Target, a KTSC domain-containing protein: MNLKPVSSSRMNAVGWENNTMFIKFKDGSVYAYMNVSESHYIDFINSPSLGSALARFDKIHPYHRV

Starting antibody Fv (residues prefixed H: for heavy and L: for light, numbered sequentially along each chain): VH: QVQLQQPGAELVQPGTSVRLSCKASGYTFTKHYMHWVKQRPGQGLEWIGEIYPGDGEINYNEKFKTKATLTVDKSSSTAYMQLSSLTSEDSAVYYCTRSPPKHEPLDYWGQGTLVTVSA VL: DIQMTQSPASLSASVGETVTITCRASGNIDGEVAWYQQKQGKSPQLLVYNFKNLADGVPSRFSGSESGTQYSLKINSLQPEDFGSYYCQHSDELTWTFGSGTKLELK

The two are predicted to dock like this:
């Protein structure tokens, strides 16, 4: 799975496949966010603040450390 | 056990600079953000800024951008904040505190350094 | 920038009472909300992160919640060790904002 680099104070890279969004943080940890549609993923990566968008995703989507 | 060790007090002269230290132990220093927070006596908390020791990236509160300079020494697991052009408004307790990348809570705090700018 | 209006500024209560402290964000916010306790003469300590999750070791009588732009900290059945100051805090990637604080005093 290919993660795309992003500009964020917290995150190094993000990716999406099979209704799952993946976030790699600056410490190297990776989290999987479940039940994320491709359109929601596109909205996420186009957000002016990825950190704020992720906090919203934390409230909506189940997630776990990979 | 995570510890953030700060000196208890600094007595300094107006118009000078001071460098405050925060020695971290009990965790991987380069994998957590280090933040600085100001509290004047009897007042609330003000966020000054953060530094990520792993890459040196810094974000400042705009109010403190010309007052504070954040640095780290990775070899000693120590974070520093230099306060410049000291005035009586800088007399306060200064805390270092850390956050993990995810959820970003300020989960461990130093005991604070009381800076007194004497006339 | 997001401002966090915390209320009340001070609150007197008896042991065994239930109290609620609120913070209202100045606008529609996405970001992390946390709550901190500061006992007199001590550093702040994390109580709640991600608006509802209790930090390790925090008693279950504490709870956090969100409704629109309002965030609440509820303390059920106050204990003597719960008196002190409480701060809400909002963060995003770029800014970190504390509420003005609530001093909780024994009545």
């Amino acid at each position: 799975m290919n993660l795309k680099p992003v500009s964020s104070s917290r995150m190094n890279a993000v990716g999406w496949e099979n209704n799952t969004m993946f976030i790699k943080f600056k410490d190297g940890s990776v989290y999987a966010y479940m039940n994320v549609s491709e359109s929601h993923y596109i909205d996420f990566i186009n957000s002016p603040s990825l950190g704020s968008a992720l906090a919203r995703f934390d409230k909506i989507h189940p997630y776990h450390r990979v | 056990q995570v510890q953030l060790q700060q000196p208890g007090a600094e007595l300094v002269q107006p118009g000078t600079s001071v460098r405050l230290s925060c020695k971290a132990s009990g965790y991987t220093f380069t994998k957590h953000y280090m933040h600085w927070v100001k509290q004047r006596p009897g007042q609330g908390l003000e966020w000054i800024g953060e530094i990520y020791p792993g890459d040196g990236e810094i974000n400042y509160n705009e109010k403190f951008k010309t007052k504070a300079t954040l640095t780290v020494d990775k070899s000693s697991s120590t974070a520093y904040m230099q306060l410049s052009s000291l005035t009586s408004e800088d007399s306060a307790v200064y805390y270092c505190t850390r956050s993990p990348p995810k959820h970003e809570p300020l989960d461990y705090w130093g005991q604070g350094t009381l800076v007194t700018v004497s006339a | 920038d997001i401002q966090m209006t915390q209320s009340p500024a001070s609150l007197s209560a008896s042991v065994g009472e239930t109290v609620t402290i609120t913070c209202r964000a100045s606008g529609n916010i996405d970001g992390e909300v946390a709550w901190y306790q500061q006992k007199q003469g001590k550093s702040p300590q994390l109580l709640v992160y991600n608006f509802k999750n209790l930090a390790d070791g925090v008693p279950s009588r504490f709870s956090g919640s969100e409704s629109g732009t309002q965030y609440s900290l509820k303390i059920n059945s106050l204990q003597p060790e719960d008196f002190g100051s409480y701060y809400c805090q909002h963060s995003d990637e770029l800014t970190w904002t504390f509420g003005s604080g609530t001093k909780l005093e024994l009545k």

All structures and outcomes here are computed, and none is measured by experiment.

## Round 1: H:Lys31Ala

How does the H:Lys31Ala variant stack up against the starting design on predicted binding?

Prediction: Roughly level. In CDR-H1, H:Lys31 rests against target Asp27, which alanine hardly reaches. The long side chain seems to add little, and the starting sequence remains the working design.

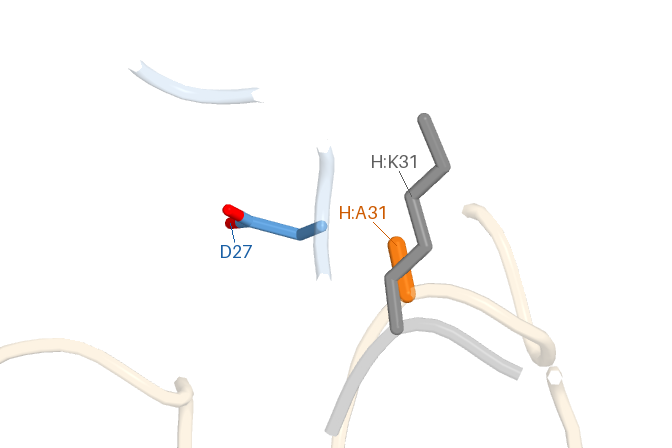
H:Lys31Ala beside target Asp27, with the old side chain in gray, the new one in orange and the target in blue. Throughout, dashed lines are the polar contacts of just the one model drawn; a bond that most other predictions lack is treated as absent in the text.

## Round 2: H:His103Phe/L:Gly31Ala

Is H:His103Phe/L:Gly31Ala expected to be a stronger binder than the working design?

Prediction: No, equivalent. In CDR-H3, phenylalanine keeps histidine's packing against target Tyr63 but cannot make its hydrogen bond. In CDR-L1, alanine only grazes the target, while L:Ile29 and L:Tyr71 gain hydrogen bonds to target Lys59. Losses and gains may cancel, and neither swap is kept.

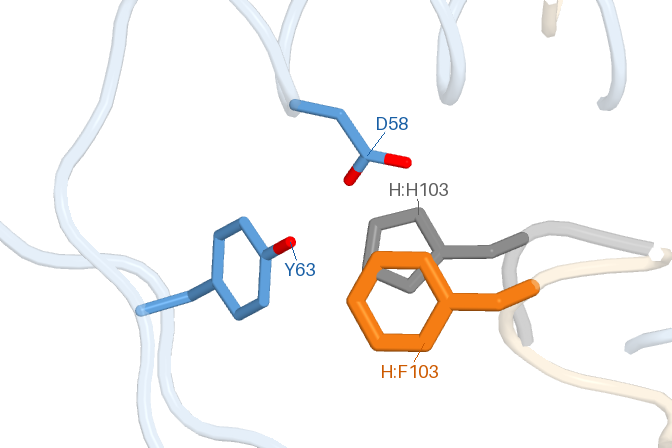
H:His103Phe with target Asp58 and Tyr63.

## Round 3: H:His103Glu

Does H:His103Glu cost us anything in predicted binding?

Prediction: No, it gains binding. Histidine packs against and hydrogen-bonds to target Tyr63, whereas glutamate does both with target Tyr31, another strand residue. A carboxylate is a good acceptor for a tyrosine hydroxyl, which may outweigh H:Glu104 losing its packing and salt bridge with target Arg10. The swap joins the working design.

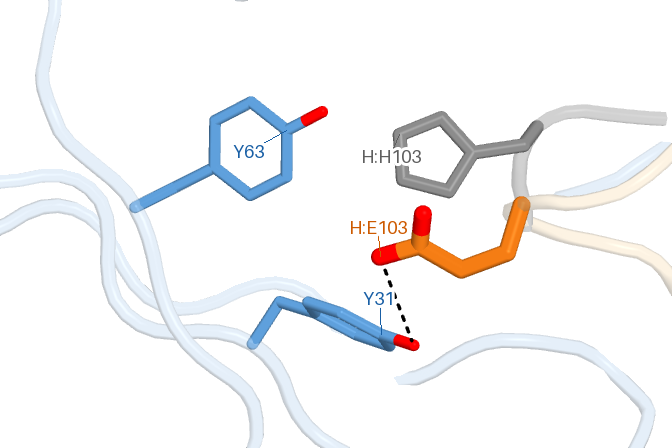
H:His103Glu with target Tyr31 and Tyr63, the old binder laid onto the new pose.

## Round 4: H:Glu103His/L:Glu32Pro

In which direction does H:Glu103His/L:Glu32Pro push modelled binding?

Prediction: Downward. The restored histidine leaves target Tyr31 for hydrogen bonds to target Asp58 and Tyr63, and H:Glu104 recovers target Arg10. Proline in CDR-L1 removes a negative charge near Asp58. Undoing the previous gain is the likely cause, although this pair alone cannot show it. Both swaps are dropped.

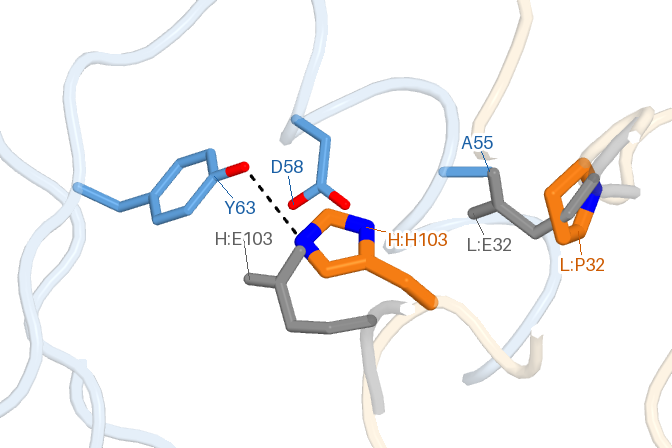
H:Glu103His/L:Glu32Pro with target Ala55, Asp58 and Tyr63, the old binder laid onto the new pose.

## Round 5: H:Pro101Gly/L:Glu93Phe

Would H:Pro101Gly/L:Glu93Phe be expected to bind better or worse than the working design?

Prediction: Far worse. H:Pro101 in CDR-H3 lies against target Phe25 and Asp27, while L:Glu93 in CDR-L3 hydrogen-bonds to target Ser8 and the backbone of target Ser9 and Gly51. Glycine may loosen its loop, and a phenyl ring cannot replace those polar bonds. The variant cannot be placed reliably on the target, so its contacts are unknown. Neither swap is kept.

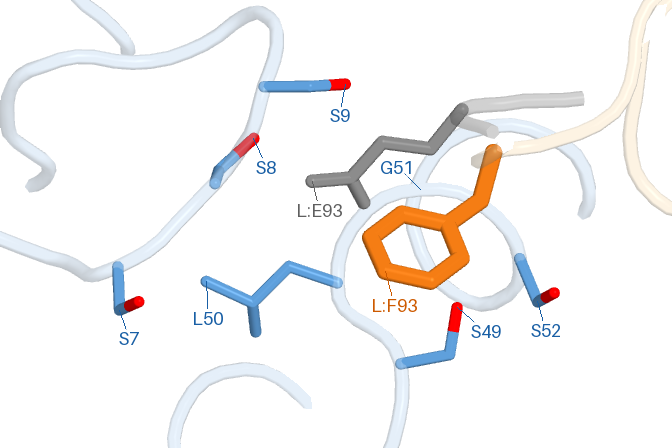
L:Glu93Phe near target Ser8, Ser9, Leu50 and Gly51, the variant laid onto the earlier pose.

## Round 6: H:Tyr52Asp/H:Lys102Ser

Does H:Tyr52Asp/H:Lys102Ser strengthen the binder's predicted hold on the target?

Prediction: No, binding gets much weaker. H:Tyr52 in CDR-H2 hydrogen-bonds to the backbone of target Lys26 and Asp27. H:Lys102 in CDR-H3 lies among target Phe25, Tyr31 and Tyr63, hydrogen-bonding to target Tyr33 and forming a salt bridge with target Asp58. The shorter replacements probably fall short of these partners, but no trustworthy pose emerges to confirm it. Both are discarded.

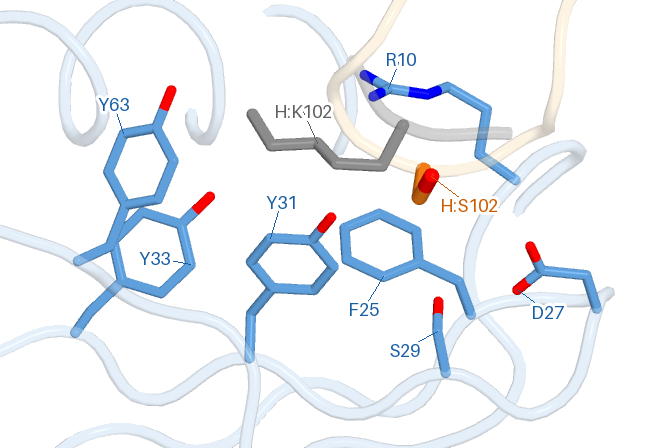
H:Lys102Ser among target Phe25, Tyr31, Tyr33 and Tyr63.

## Round 7: H:Tyr33Gln/L:Asn50Ser

How does H:Tyr33Gln/L:Asn50Ser stack up against the working design on computed binding?

Prediction: Behind it. In CDR-H1, glutamine keeps tyrosine's hydrogen bond to the target Ser9 backbone but loses its packing and hydrogen bond with target Arg10. In CDR-L2, serine gives up a faint contact with target Tyr63, and elsewhere H:Glu103 switches from target Tyr31 to Tyr63. Losing the ring against arginine may matter, though the swaps are not separated. Neither is kept.

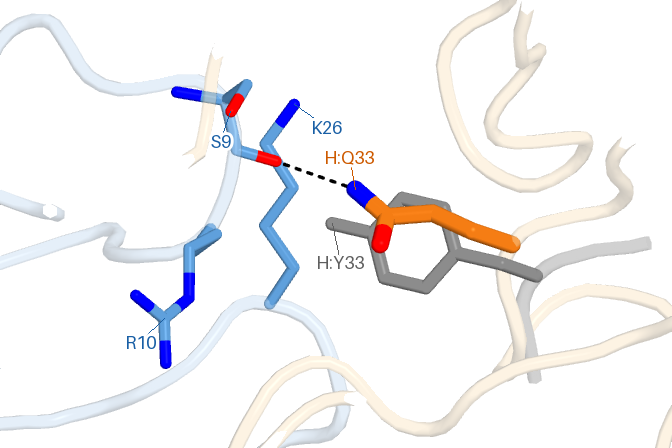
H:Tyr33Gln with target Ser9, Arg10 and Lys26.

## Round 8: L:Glu32Pro

Is the L:Glu32Pro variant predicted to be a stronger binder than the working design?

Prediction: No, equivalent. Proline removes the like charge near target Asp58 and just brushes target Ala55, with no net benefit. This points to H:Glu103His as the source of the loss in round 4. L:Glu32 stays.

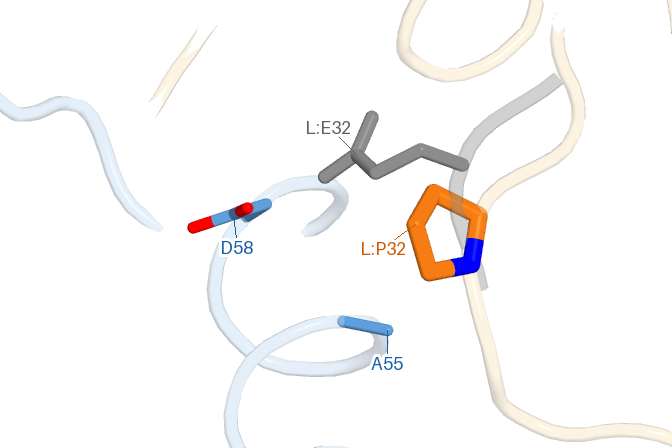
L:Glu32Pro with target Ala55 and Asp58.

## Round 9: H:Asn59Pro/H:Lys102Arg

Does H:Asn59Pro/H:Lys102Arg cost us anything in modelled binding?

Prediction: Yes, a great deal is lost. Arginine keeps lysine's partners, and proline in CDR-H2 loses only a light touch on target Ser9. Elsewhere, H:Tyr52 loses its bond to the target Asp27 backbone, H:Glu57 its salt bridge to target Lys26, and H:Glu103 its packing against target Tyr31. Either a constrained backbone or a bulkier cation could be responsible. Both swaps are dropped.

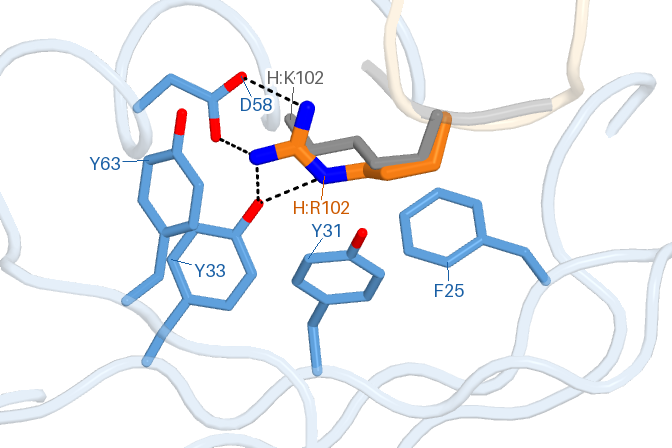
H:Lys102Arg with target Phe25, Tyr31, Tyr33, Asp58 and Tyr63.

## Round 10: H:Glu57Tyr

In which direction does H:Glu57Tyr push predicted binding?

Prediction: Nowhere; it stays put. Tyrosine at this CDR-H2 position still leans on target Ser9 but forfeits the salt bridge to target Lys26. That bridge appears dispensable, perhaps because H:Asp55 also pairs with Lys26. The working design is unchanged.

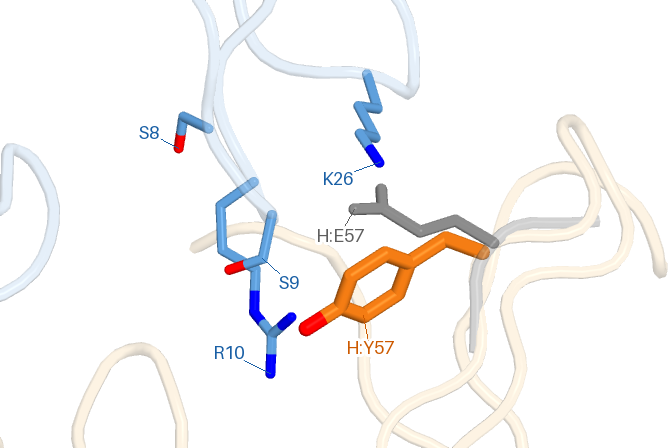
H:Glu57Tyr with target Ser8, Ser9, Arg10 and Lys26.

## Round 11: H:Gly56Asp/L:Gly31Leu

Would H:Gly56Asp/L:Gly31Leu be expected to bind better or worse than the working design?

Prediction: Better. Direct contacts do not explain it: H:Asp56 in CDR-H2 has no lasting partner on the target, and L:Leu31, like glycine, only skims target Ala55 and Lys59. The gain may come through nearby residues. The L:Asp30 backbone now hydrogen-bonds to target Ser52, L:Glu32 forms a salt bridge with target Arg10, and framework residue L:Glu66 packs against Lys59. Both swaps are carried forward.

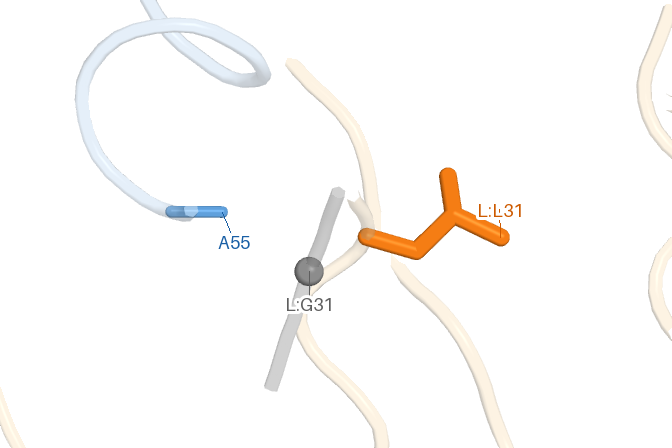
L:Gly31Leu beside target Ala55.

## Round 12: L:Leu31Gly

Does L:Leu31Gly strengthen the binder's modelled hold on the target?

Prediction: No, binding gets weaker. Glycine makes the same glancing contacts, but the L:Asp30 bond to target Ser52 and the L:Glu32 bridge to target Arg10 disappear. Since H:Asp56 is still present, this isolates a contribution from leucine, which plausibly holds CDR-L1 in a more useful shape than flexible glycine does. L:Leu31 stays.

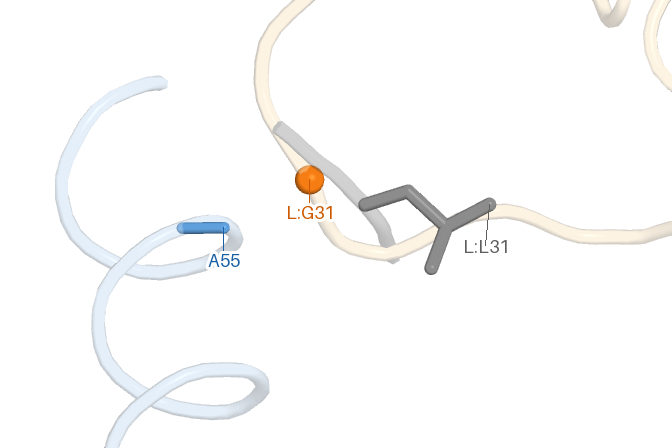
L:Leu31Gly beside target Ala55.

## Round 13: H:Tyr33Phe

How does H:Tyr33Phe stack up against the working design on predicted binding?

Prediction: Ahead of it. Phenylalanine keeps the ring against target Arg10 and sheds the hydrogen bond to the target Ser9 backbone. Glutamine in round 7 makes the opposite trade, so the ring seems to be the valuable part. No new contact explains the gain, though the hydroxyl may cost more to strip of water than its bond repays. The swap is kept.

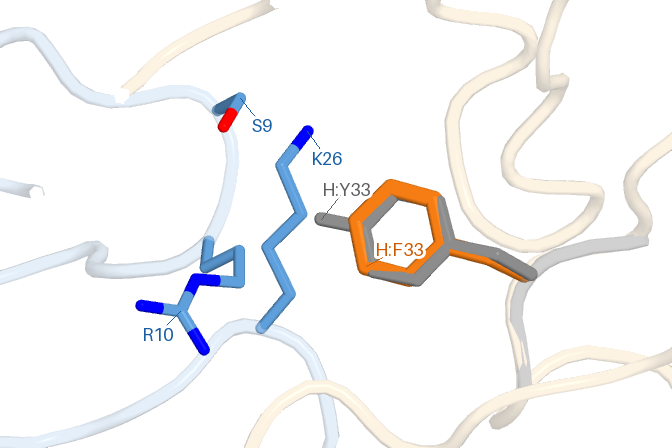
H:Tyr33Phe with target Ser9, Arg10 and Lys26.

## Round 14: L:Glu93Leu

Is the L:Glu93Leu variant computed to be a stronger binder than the working design?

Prediction: No, weaker. Leucine keeps the hydrogen bond from its own backbone to target Ser9 and packs against target Arg10, Gly51 and Leu54, but loses the side-chain bonds to the Ser9 and Gly51 backbone. Salt bridges also rearrange, with H:Glu50 replacing L:Glu32 at Arg10. This site seems to prefer a hydrogen-bond acceptor to nonpolar packing, and L:Glu93 stays.

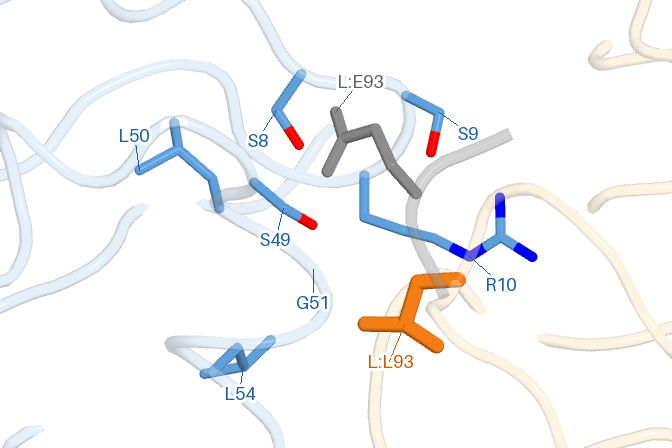
L:Glu93Leu with target Ser8, Ser9, Arg10, Gly51 and Leu54.

## Round 15: H:Lys102Arg

Does H:Lys102Arg alone cost us anything in predicted binding?

Prediction: Yes, much binding is lost. Arginine retains lysine's contacts and even adds a hydrogen bond to target Tyr63, so its own contacts do not explain the drop. However, L:Asp30 loses its bond to target Ser52, and L:Glu32 cedes target Arg10 to H:Glu50. The broad guanidinium group may fit poorly among the aromatic rings and shift the binder, which could also account for round 9. Lysine stays.

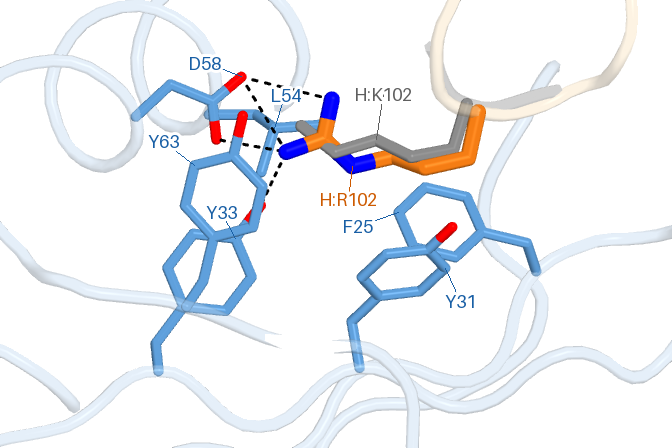
H:Lys102Arg with target Phe25, Tyr31, Tyr33, Leu54, Asp58 and Tyr63.

## Round 16: L:Leu94Lys

In which direction does L:Leu94Lys push computed binding?

Prediction: Nowhere; it holds steady. Leucine and lysine both make only marginal contact with target Ser9, suggesting that this CDR-L3 side chain matters much less than its neighbor L:Glu93. The swap is not kept.

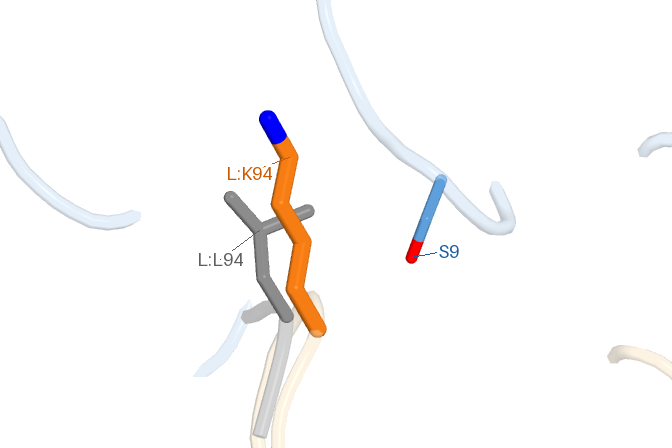
L:Leu94Lys beside target Ser9.

## Round 17: L:Leu31Glu

Would the L:Leu31Glu variant be expected to bind better or worse than the working design?

Prediction: Far worse. Glutamate loses leucine's light contacts and forms no stable pair with target Lys59. As with glycine, L:Asp30 loses its bond to target Ser52 and L:Glu32 its bridge to target Arg10. L:Phe51 also comes away from Lys59. Another carboxylate between L:Asp30 and L:Glu32 may distort the loop through repulsion. Leucine stays.

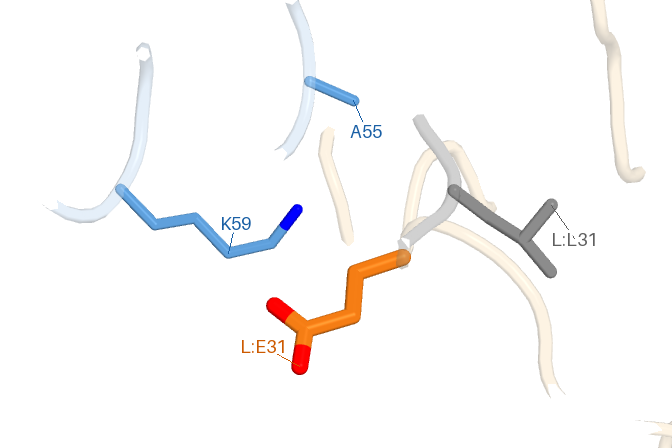
L:Leu31Glu with target Ala55 and Lys59.

## The resulting design

The best design comes from round 13 and carries H:Tyr33Phe/H:Gly56Asp/H:His103Glu/L:Gly31Leu. It is predicted to bind far better than the start, with a confidently modelled interface. H:Gly56Asp is never tested alone, so its contribution is unknown.

Final sequence: VH: QVQLQQPGAELVQPGTSVRLSCKASGYTFTKHFMHWVKQRPGQGLEWIGEIYPGDDEINYNEKFKTKATLTVDKSSSTAYMQLSSLTSEDSAVYYCTRSPPKEEPLDYWGQGTLVTVSA VL: DIQMTQSPASLSASVGETVTITCRASGNIDLEVAWYQQKQGKSPQLLVYNFKNLADGVPSRFSGSESGTQYSLKINSLQPEDFGSYYCQHSDELTWTFGSGTKLELK

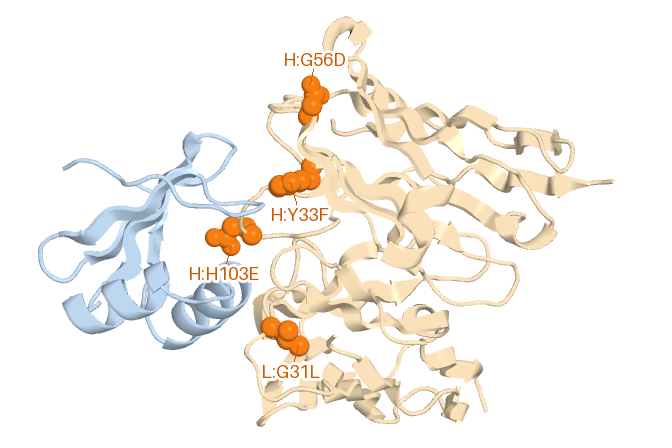
The whole final complex, with the target in pale blue, the binder in pale orange and side chains that differ from the start as orange spheres.

## What this target wants

In the heavy chain, the predictions favor lysine at H:102, reaching among target Phe25, Tyr31 and Tyr63 to Asp58. They also favor glutamate at H:103 against target Tyr31, and phenylalanine at H:33 against target Arg10. H:Pro101 and H:Tyr52 cover the target from Phe25 to Asp27 and look worth preserving, though each is changed only as part of a pair.

In the light chain, the predictions favor glutamate at L:93, accepting hydrogen bonds from the target backbone. They also favor leucine at L:31, which seems to help its acidic neighbors engage the target helix and Arg10.

Predicted binding tolerates the swaps tried at H:31, H:57, L:32 and L:94. It suffers with arginine at H:102, leucine at L:93, and glycine or especially glutamate at L:31, so these are the choices to avoid.